# Mutations in a nanobody designed against a Spirosoma IrrE N-terminal-like domain-containing protein

Target sequence: MVPELQGTPASVDPLTGTMLVSAQWWNSASFDERLFVLLHECGHLEAQGGEFEADRWALDTYAQKGYSLKGAVLAFTHIMPFTTTEQYQRGTALLRQALQLQHSPTGSNR

Starting nanobody, numbered sequentially along the chain: EVQLVESGGGVVQPGGSLRLSCVASRITVSDNIMAWYRQTPGNQRDWLATIVGTHIKFYADSVKGRFTVSRDNAKNTVYLQMNSLRPEDTALYYCRDFFGDYWGQGTLVTVSS

Co-folded model of the target and the binder:
Amino acid sequence: MVPELQGTPASVDPLTGTMLVSAQWWNSASFDERLFVLLHECGHLEAQGGEFEADRWALDTYAQKGYSLKGAVLAFTHIMPFTTTEQYQRGTALLRQALQLQHSPTGSNR
Amino acid sequence: EVQLVESGGGVVQPGGSLRLSCVASRITVSDNIMAWYRQTPGNQRDWLATIVGTHIKFYADSVKGRFTVSRDNAKNTVYLQMNSLRPEDTALYYCRDFFGDYWGQGTLVTVSS
């Protein structure tokens, strides 16, 4: 698990589109950890919403591009420290979204 | 073939407790995301709880604070501890690999006076 003490693993400036990524975290992160974090930050730019909307956009993109939904969930749970109620609510929302995407026809609308 | 065998169901009064067990074969519970569901007659199966790794657990609002999911990797077994049971918890209970497609026979829990 990446320690929370080193700050957030990534951030994006919504005005410039500039993304900052912790080098220490990046070097130790798995493929899915890197990908989910990058897509989450892109979700802030695309969805222009809070953390739940960015998570949703990231997992939707995982499904659209054919990446492993299991991989995304495992990455999320490894990255997140789960020290707040909101963090658990984000996890619950992600699992419910994964169930829905798992049962959707491939390439169908949302 | 993946097999998941649920057990531990029974009849209990409101306010009581039960512990369900799910013994897995042909999958390793420690490598997978494991979940519990329940179903009442005429309804779809409802998700209840999910365990990822040893300690990361998620619950549906209807059971949060009353149910606890856990696993014993050495026994390849997942558990659901159910406390403060209510009549509306009466259902057939299933465990499942969250991303899998197999359903077992389930174990029946009846909560009644």
């Amino acid at each position: 698990m990446v320690p929370e003490l080193q700050g957030t693993p990534a951030s994006v400036d919504p005005l410039t589109g500039t993304m900052l990524v912790s080098a220490q975290w990046w070097n130790s992160a798995s493929f899915d950890e890197r990908l989910f974090v990058l897509l989450h930050e892109c979700g802030h730019l695309e969805a222009q919403g809070g953390e739940f909307e960015a998570d949703r956009w990231a997992l939707d993109t995982y499904a659209q591009k054919g990446y492993s939904l299991k991989g995304a969930v495992l990455a999320f749970t490894h990255i997140m420290p789960f020290t707040t109620t909101e963090q658990y609510q984000r996890g619950t929302a992600l699992l419910r979204q994964a169930l829905q995407l798992q049962h959707s026809p491939t390439g169908s609308n949302r | 073939e993946v097999q998941l065998v649920e057990s531990g169901g029974g009849v209990v009064q409101p306010g009581g407790s039960l512990r369900l067990s799910c013994v897995a074969s042909r999958i390793t519970v420690s490598d997978n995301i494991m979940a519990w569901y329940r179903q009442t007659p005429g309804n779809q199966r409802d998700w209840l709880a999910t365990i990822v790794g040893t300690h990361i657990k998620f619950y549906a609002d209807s059971v949060k604070g009353r149910f606890t999911v856990s696993r014993d990797n050495a026994k390849n077994t997942v558990y659901l501890q159910m406390n403060s049971l209510r009549p509306e918890d009466t259902a057939l209970y299933y465990c499942r690999d969250f991303f899998g497609d197999y359903w077992g026979q389930g174990t029946l829990v009846t909560v009644s006076s």

All structures and effects described here were predicted computationally and assessed at the binding interface, rather than measured.

## 1. V52I and T54R

Following V52I and T54R in CDR2, the nanobody was predicted to bind about as tightly as the starting design, which remained the template. Isoleucine at position 52 lay against target T77, as valine had, while neither threonine nor arginine at position 54 held a steady contact. Binder F58 lost its contact with target T77.

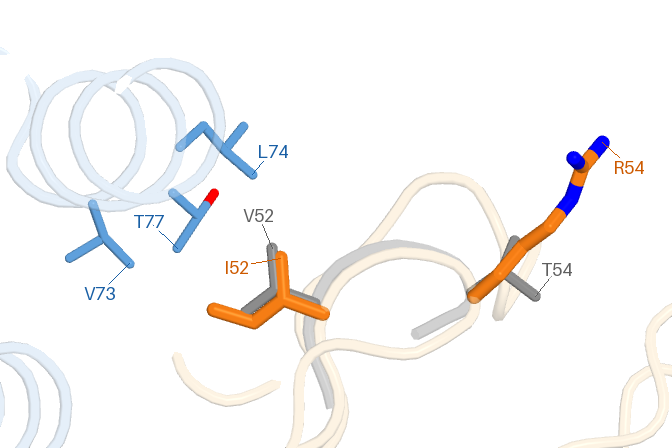
V52I and T54R, with old side chains in gray, new ones in orange, and target V73, L74 and T77 in blue. These views use one predicted model apiece and draw its polar contacts as dashes; only those that persist from model to model count as bonds in the text.

## 2. V52I

With V52I alone, the template was roughly matched in predicted binding and was retained. Both β-branched side chains rested on target T77, so the extra carbon of isoleucine found no new partner.

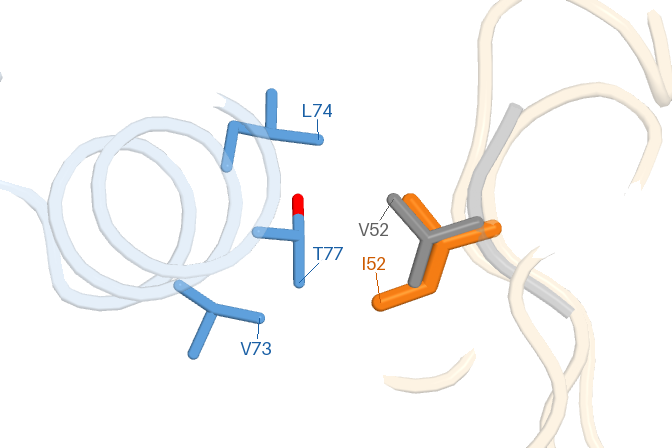
V52I beside target V73, L74 and T77.

## 3. T54R and I56L

The CDR2 mutations T54R and I56L made predicted binding stronger, and both entered the template. Leucine at position 56 met target T77 and F82, as isoleucine had. Position 54 still had no stable partner, and binder W47, in the framework, lost contact with target L99. Leucine's branching may have suited its patch better, but the contacts did not explain the gain, and neither mutation was tested alone.

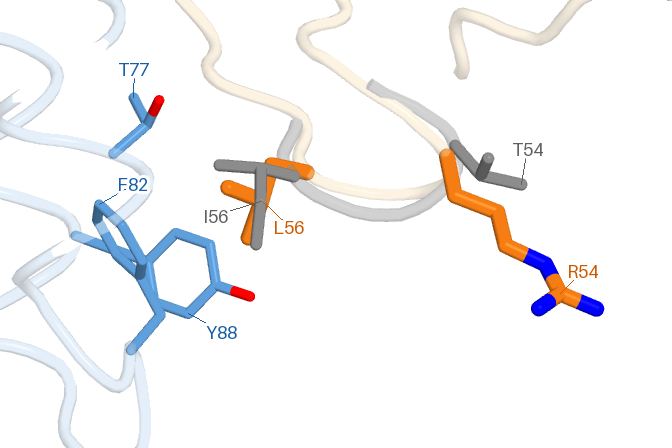
I56L and T54R with target T77, F82 and Y88.

## 4. F58Y

Following F58Y in CDR2, the nanobody was expected to bind far less tightly than the template, which was kept. The phenylalanine had nestled against target F82, in a loop, and the helical residues Y88, G91 and L95. The tyrosine design could not be placed reliably on the target. Its added hydroxyl may have been hard to accommodate on this largely nonpolar surface.

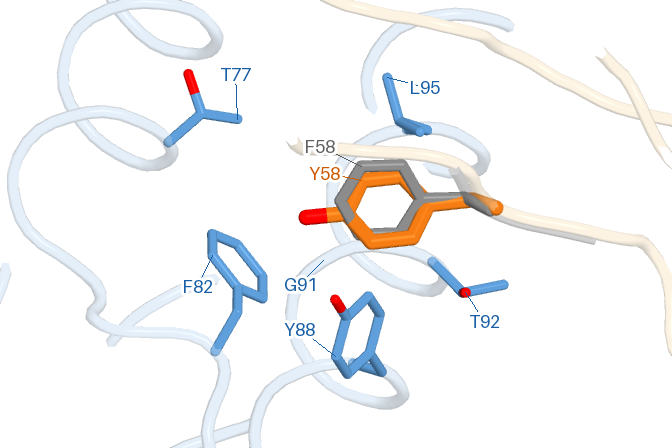
F58Y laid onto the template's pose, with target T77, F82, Y88, G91, T92 and L95.

## 5. Y59R

When Y59R was introduced in CDR2, the template remained by far the better predicted binder. Tyrosine and arginine each only grazed target T92, and binder W47 regained target L99. These contacts did not account for so large a loss.

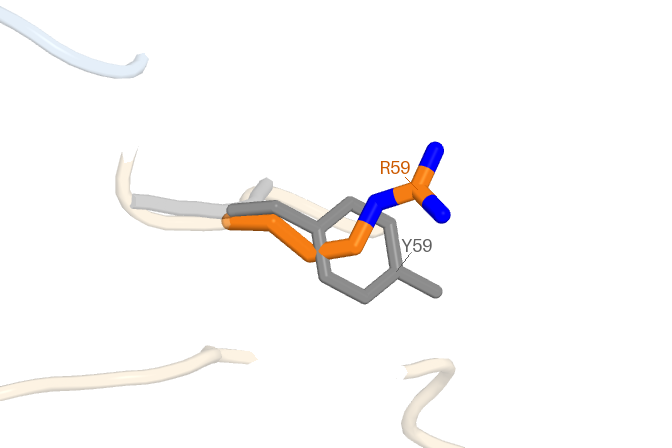
Y59R, with no target residue near enough to be drawn.

## 6. F99L

F99L in CDR3 made modelled binding much weaker and was not retained. Phenylalanine had covered target L69, K70, V73, A98 and Q102. Leucine gave up V73 but reached target L99 and formed a backbone hydrogen bond to target Q102. Binder F98 lost its own bond to Q102 while gaining target A98, and binder D97 formed a salt bridge with target K70. The additions apparently could not replace a broad aromatic ring.

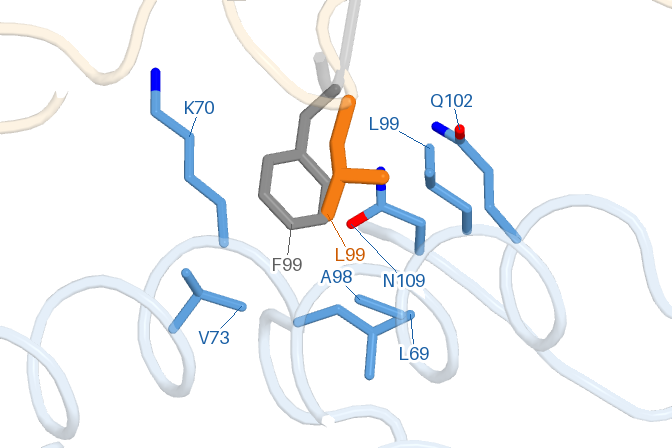
F99L among target L69, K70, V73, A98, L99, Q102 and N109.

## 7. I33K and R96G

Following I33K in CDR1 and R96G in CDR3, the nanobody was predicted to bind far less tightly, and the template stood. Lysine kept isoleucine's contacts with target V73 and L74, but brought a charge to these hydrophobic residues. Glycine removed a glancing contact with target H103. Binder N32 lost its hydrogen bond to target K70, which paired with binder D101, and framework Y37 and W47 lost target L99 and R96, respectively. Either mutation could have been responsible.

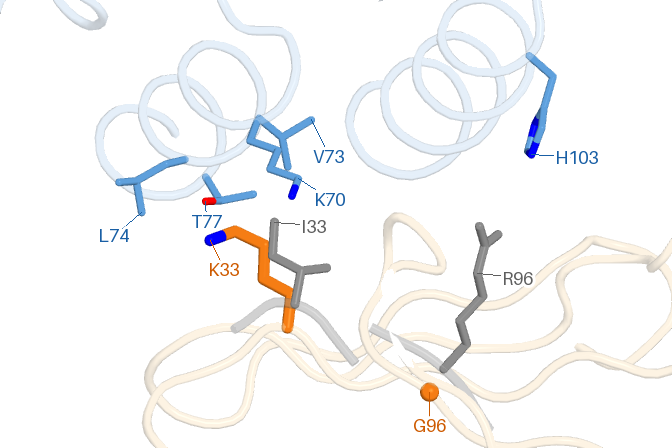
I33K and R96G with target K70, V73, L74, T77 and H103.

## 8. D31E

With D31E in CDR1, the template was approximately equalled in computed binding and stayed in place. Both acidic side chains only brushed target K70, suggesting that length mattered little at this peripheral position.

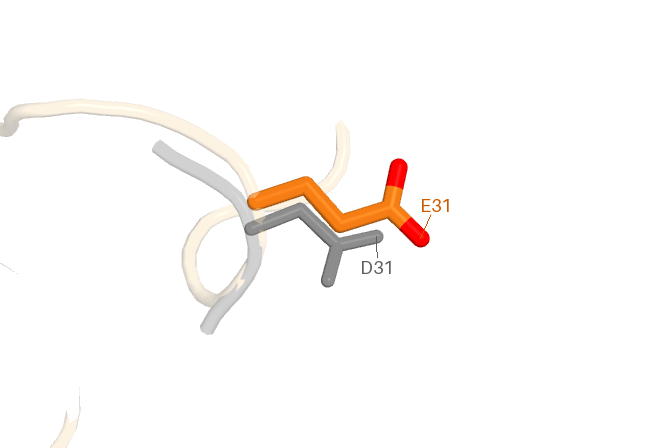
D31E, with no target residue close enough to appear.

## 9. F58L

F58L made predicted binding much weaker and was set aside. No dependable binding pose emerged, so leucine's contacts were uncertain. Because leucine is also nonpolar, the result suggested that target F82, Y88, G91 and L95 called for the size or flat shape of a phenyl ring as well as its hydrophobicity.

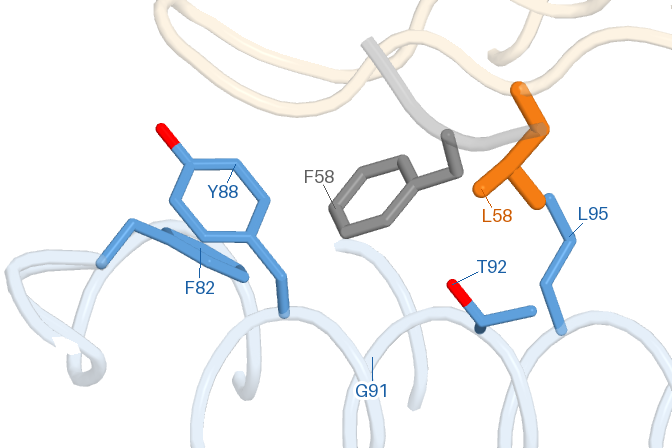
F58L with target F82, Y88, G91, T92 and L95.

## 10. F58P and Y59F

Following F58P and Y59F, the nanobody was expected to bind far less tightly, and neither mutation was kept. Proline touched target T92 and L95 but not F82, Y88 or G91, while position 59 lost its faint contact with T92. Binder L56 gained target G91, but framework Y37 separated from target L99, and binder W47 from target T92 and R96. Loss of the ring at position 58 was a plausible cause, although the mutations were not separated.

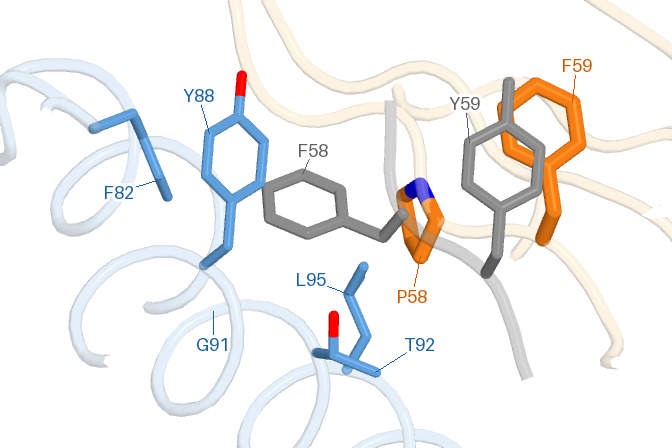
F58P and Y59F with target F82, Y88, G91, T92 and L95.

## 11. F58Y and F98P

When F58Y was combined with F98P in CDR3, the template remained the better predicted binder. In a shifted pose, tyrosine hydrogen-bonded to the backbone of target G91 and T92 and lay against T92 and L95, leaving F82 and Y88. Proline at position 98 kept target L99, lost L95, and made its backbone hydrogen bond to H103 instead of Q102.

Binder Y37 and W47 lost the same contacts as in design 10. New interactions, including binder H55 with target F82 and a salt bridge from binder D97 to target K70, apparently did not fully compensate.

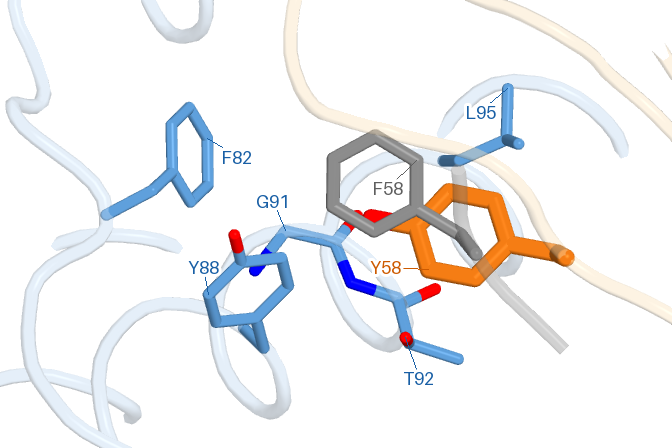
F58Y with target F82, Y88, G91, T92 and L95.

## 12. F58T

F58T made computed binding much weaker, leaving the template unchanged. The small, polar threonine reached only target T92 and L95, and the nanobody shifted. Binder V52, H55 and L56 picked up target L95, F82 and G91, respectively, while Y37 and W47 again lost framework contacts. Neighboring residues thus seemed a poor substitute for the phenyl ring.

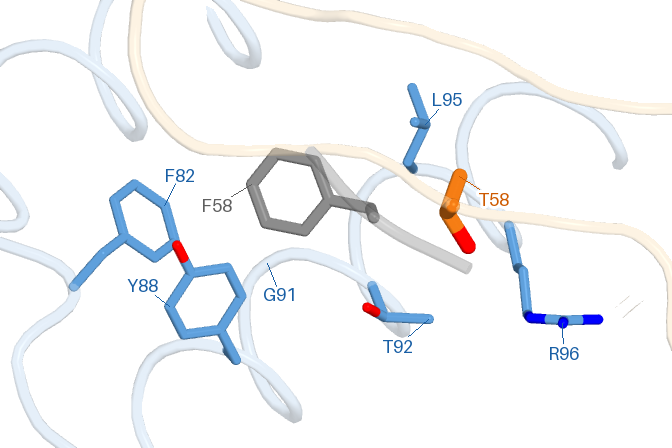
F58T with target F82, Y88, G91, T92, L95 and R96.

## 13. R96G and F98L

Following R96G and F98L in CDR3, the nanobody was predicted to bind far less tightly, and both were discarded. Glycine again removed the light contact with target H103. Leucine kept target L95 and gained V73, but lost phenylalanine's contact with target L99 and its backbone hydrogen bond to Q102. Binder F99 also left target V73. This rearrangement may have loosened the fit of CDR3, though glycine could also have made the loop more flexible.

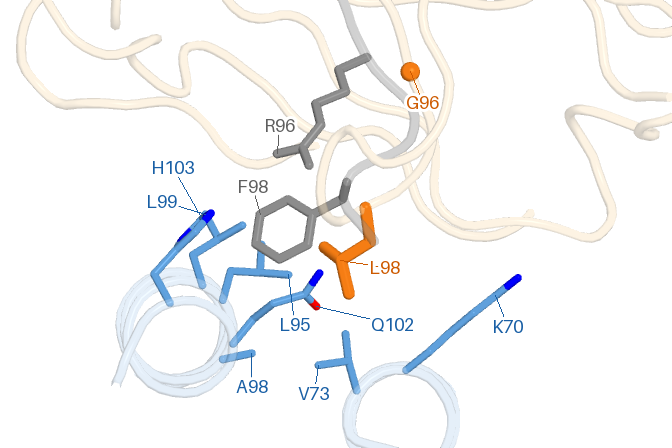
F98L and R96G with target K70, V73, L95, A98, L99, Q102 and H103.

## 14. N32D and I33R

With N32D and I33R in CDR1, the template remained much the stronger predicted binder. Aspartate lost asparagine's hydrogen bond to target K70 and formed no salt bridge, despite its complementary charge. Arginine merely skimmed target K70, V73 and L74, whereas isoleucine had sat against the latter two. Binder F98 also lost its hydrogen bond to target Q102. As in design 7, charge at position 33 may have suited this patch poorly, but its effect was not isolated.

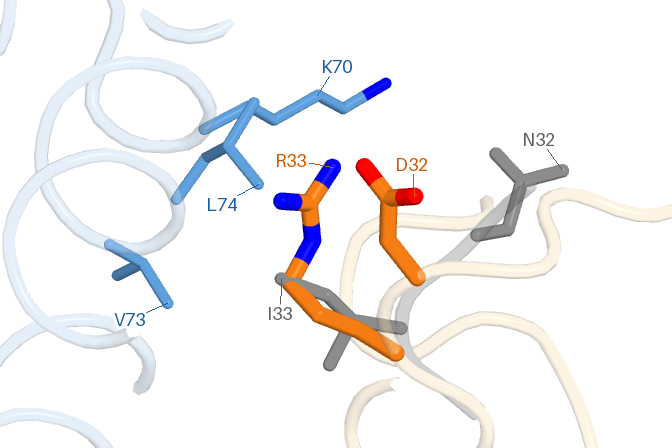
I33R and N32D with target K70, V73 and L74.

## 15. Y59N and R96F

Y59N in CDR2 and R96F in CDR3 made modelled binding much weaker and were not carried forward. The original residues had only marginal contacts, with target T92 and H103, respectively, and the new design had no reliable pose. The contacts therefore left the loss unexplained, although these residues may have supported the nanobody's own structure.

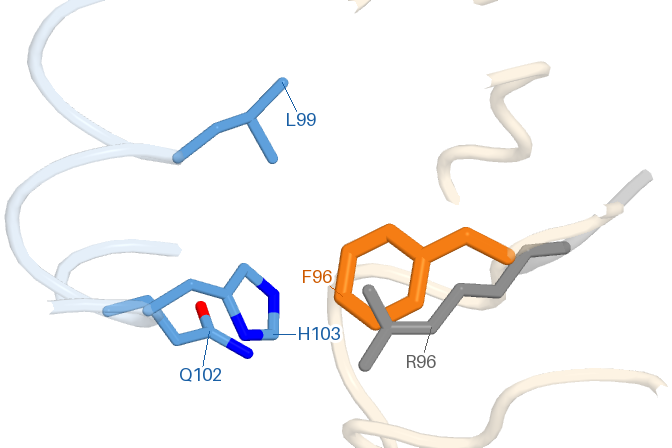
R96F with target L99, Q102 and H103.

## 16. H55G

Following H55G in CDR2, the nanobody was predicted to bind more tightly and became the template. Neither histidine nor glycine engaged the target steadily. However, the adjacent binder R54, carried since design 3, now hydrogen-bonded to the backbone of target T77 and M80, and binder W47 regained target L99. Glycine permits backbone angles unfavorable to other residues, and may have let the loop turn the arginine toward the target's carbonyl groups.

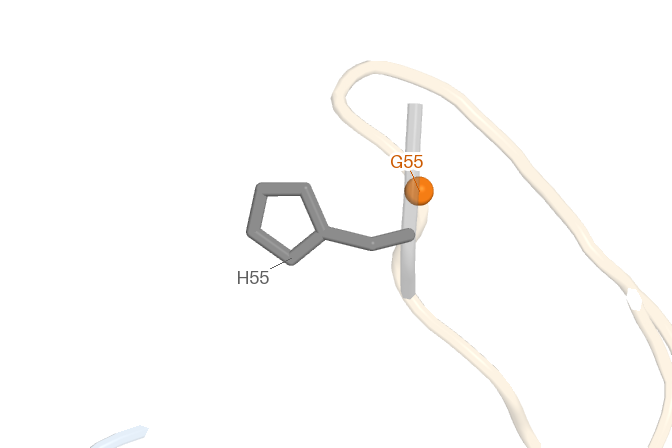
H55G, with no target residue within drawing range.

## 17. I33M and F99Q

When I33M in CDR1 and F99Q in CDR3 were introduced, the new template remained by far the better predicted binder. Methionine preserved the contacts with target V73 and L74. Glutamine kept only target K70, losing L69, V73, A98 and Q102, while binder D97 gained a salt bridge to K70. Losing the ring was the likelier cause, consistent with design 6, although a cost from I33M could not be excluded.

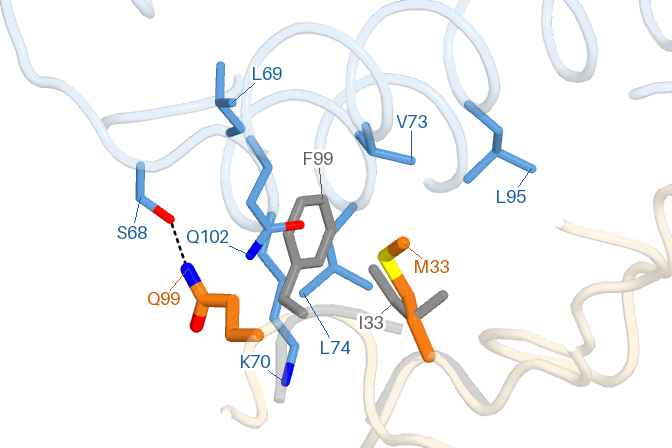
F99Q and I33M with target S68, L69, K70, V73, L74, L95 and Q102.

## Final design and target preferences

Design 16 was the best overall. It carried T54R, H55G and I56L, had a confidently modelled interface, and was predicted to bind far more tightly than the starting nanobody.

Final sequence: EVQLVESGGGVVQPGGSLRLSCVASRITVSDNIMAWYRQTPGNQRDWLATIVGRGLKFYADSVKGRFTVSRDNAKNTVYLQMNSLRPEDTALYYCRDFFGDYWGQGTLVTVSS

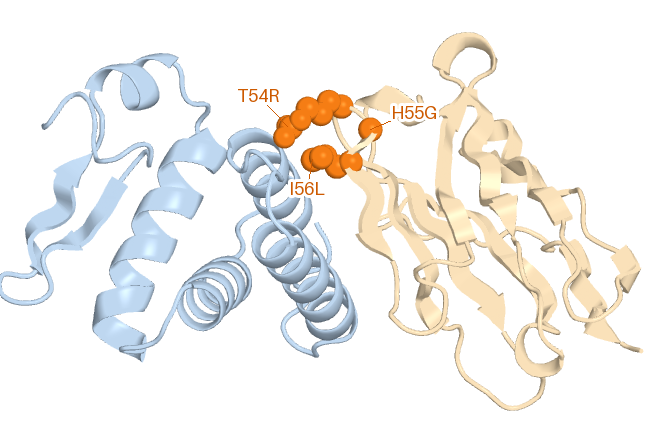
The final complex, with the target in pale blue, the binder in pale orange, and side chains that differ from the start as orange spheres.

The predictions favored a largely hydrophobic binding face built around phenylalanines. Binder F58 lay against target T77, F82, Y88, G91 and L95, and binder F99 against target L69, K70, V73, A98 and Q102. Binder F98 covered target L95 and L99, although it was only ever mutated alongside another residue. Around these, aliphatic binder residues suited the surface: I33 on target V73 and L74, valine or isoleucine at position 52 on T77, and L56 on T77 and F82. Binder Y37, W47 and T50 added packing along the target helix from T92 to L99.

Among polar contacts, the favored arrangement had binder R54, next to a glycine, bonded to the target backbone, binder N32 bonded to target K70, and binder D101 paired with target R110. Position 31 accepted either acidic residue.

The predictions argued against replacing binder F58, even with tyrosine or leucine, against removing the ring of F99, and against arginine at position 59. Paired mutations suggested, less firmly, avoiding charge at position 33 and changes to binder N32, R96 or F98. New salt bridges to target K70 did not rescue any design in which they appeared.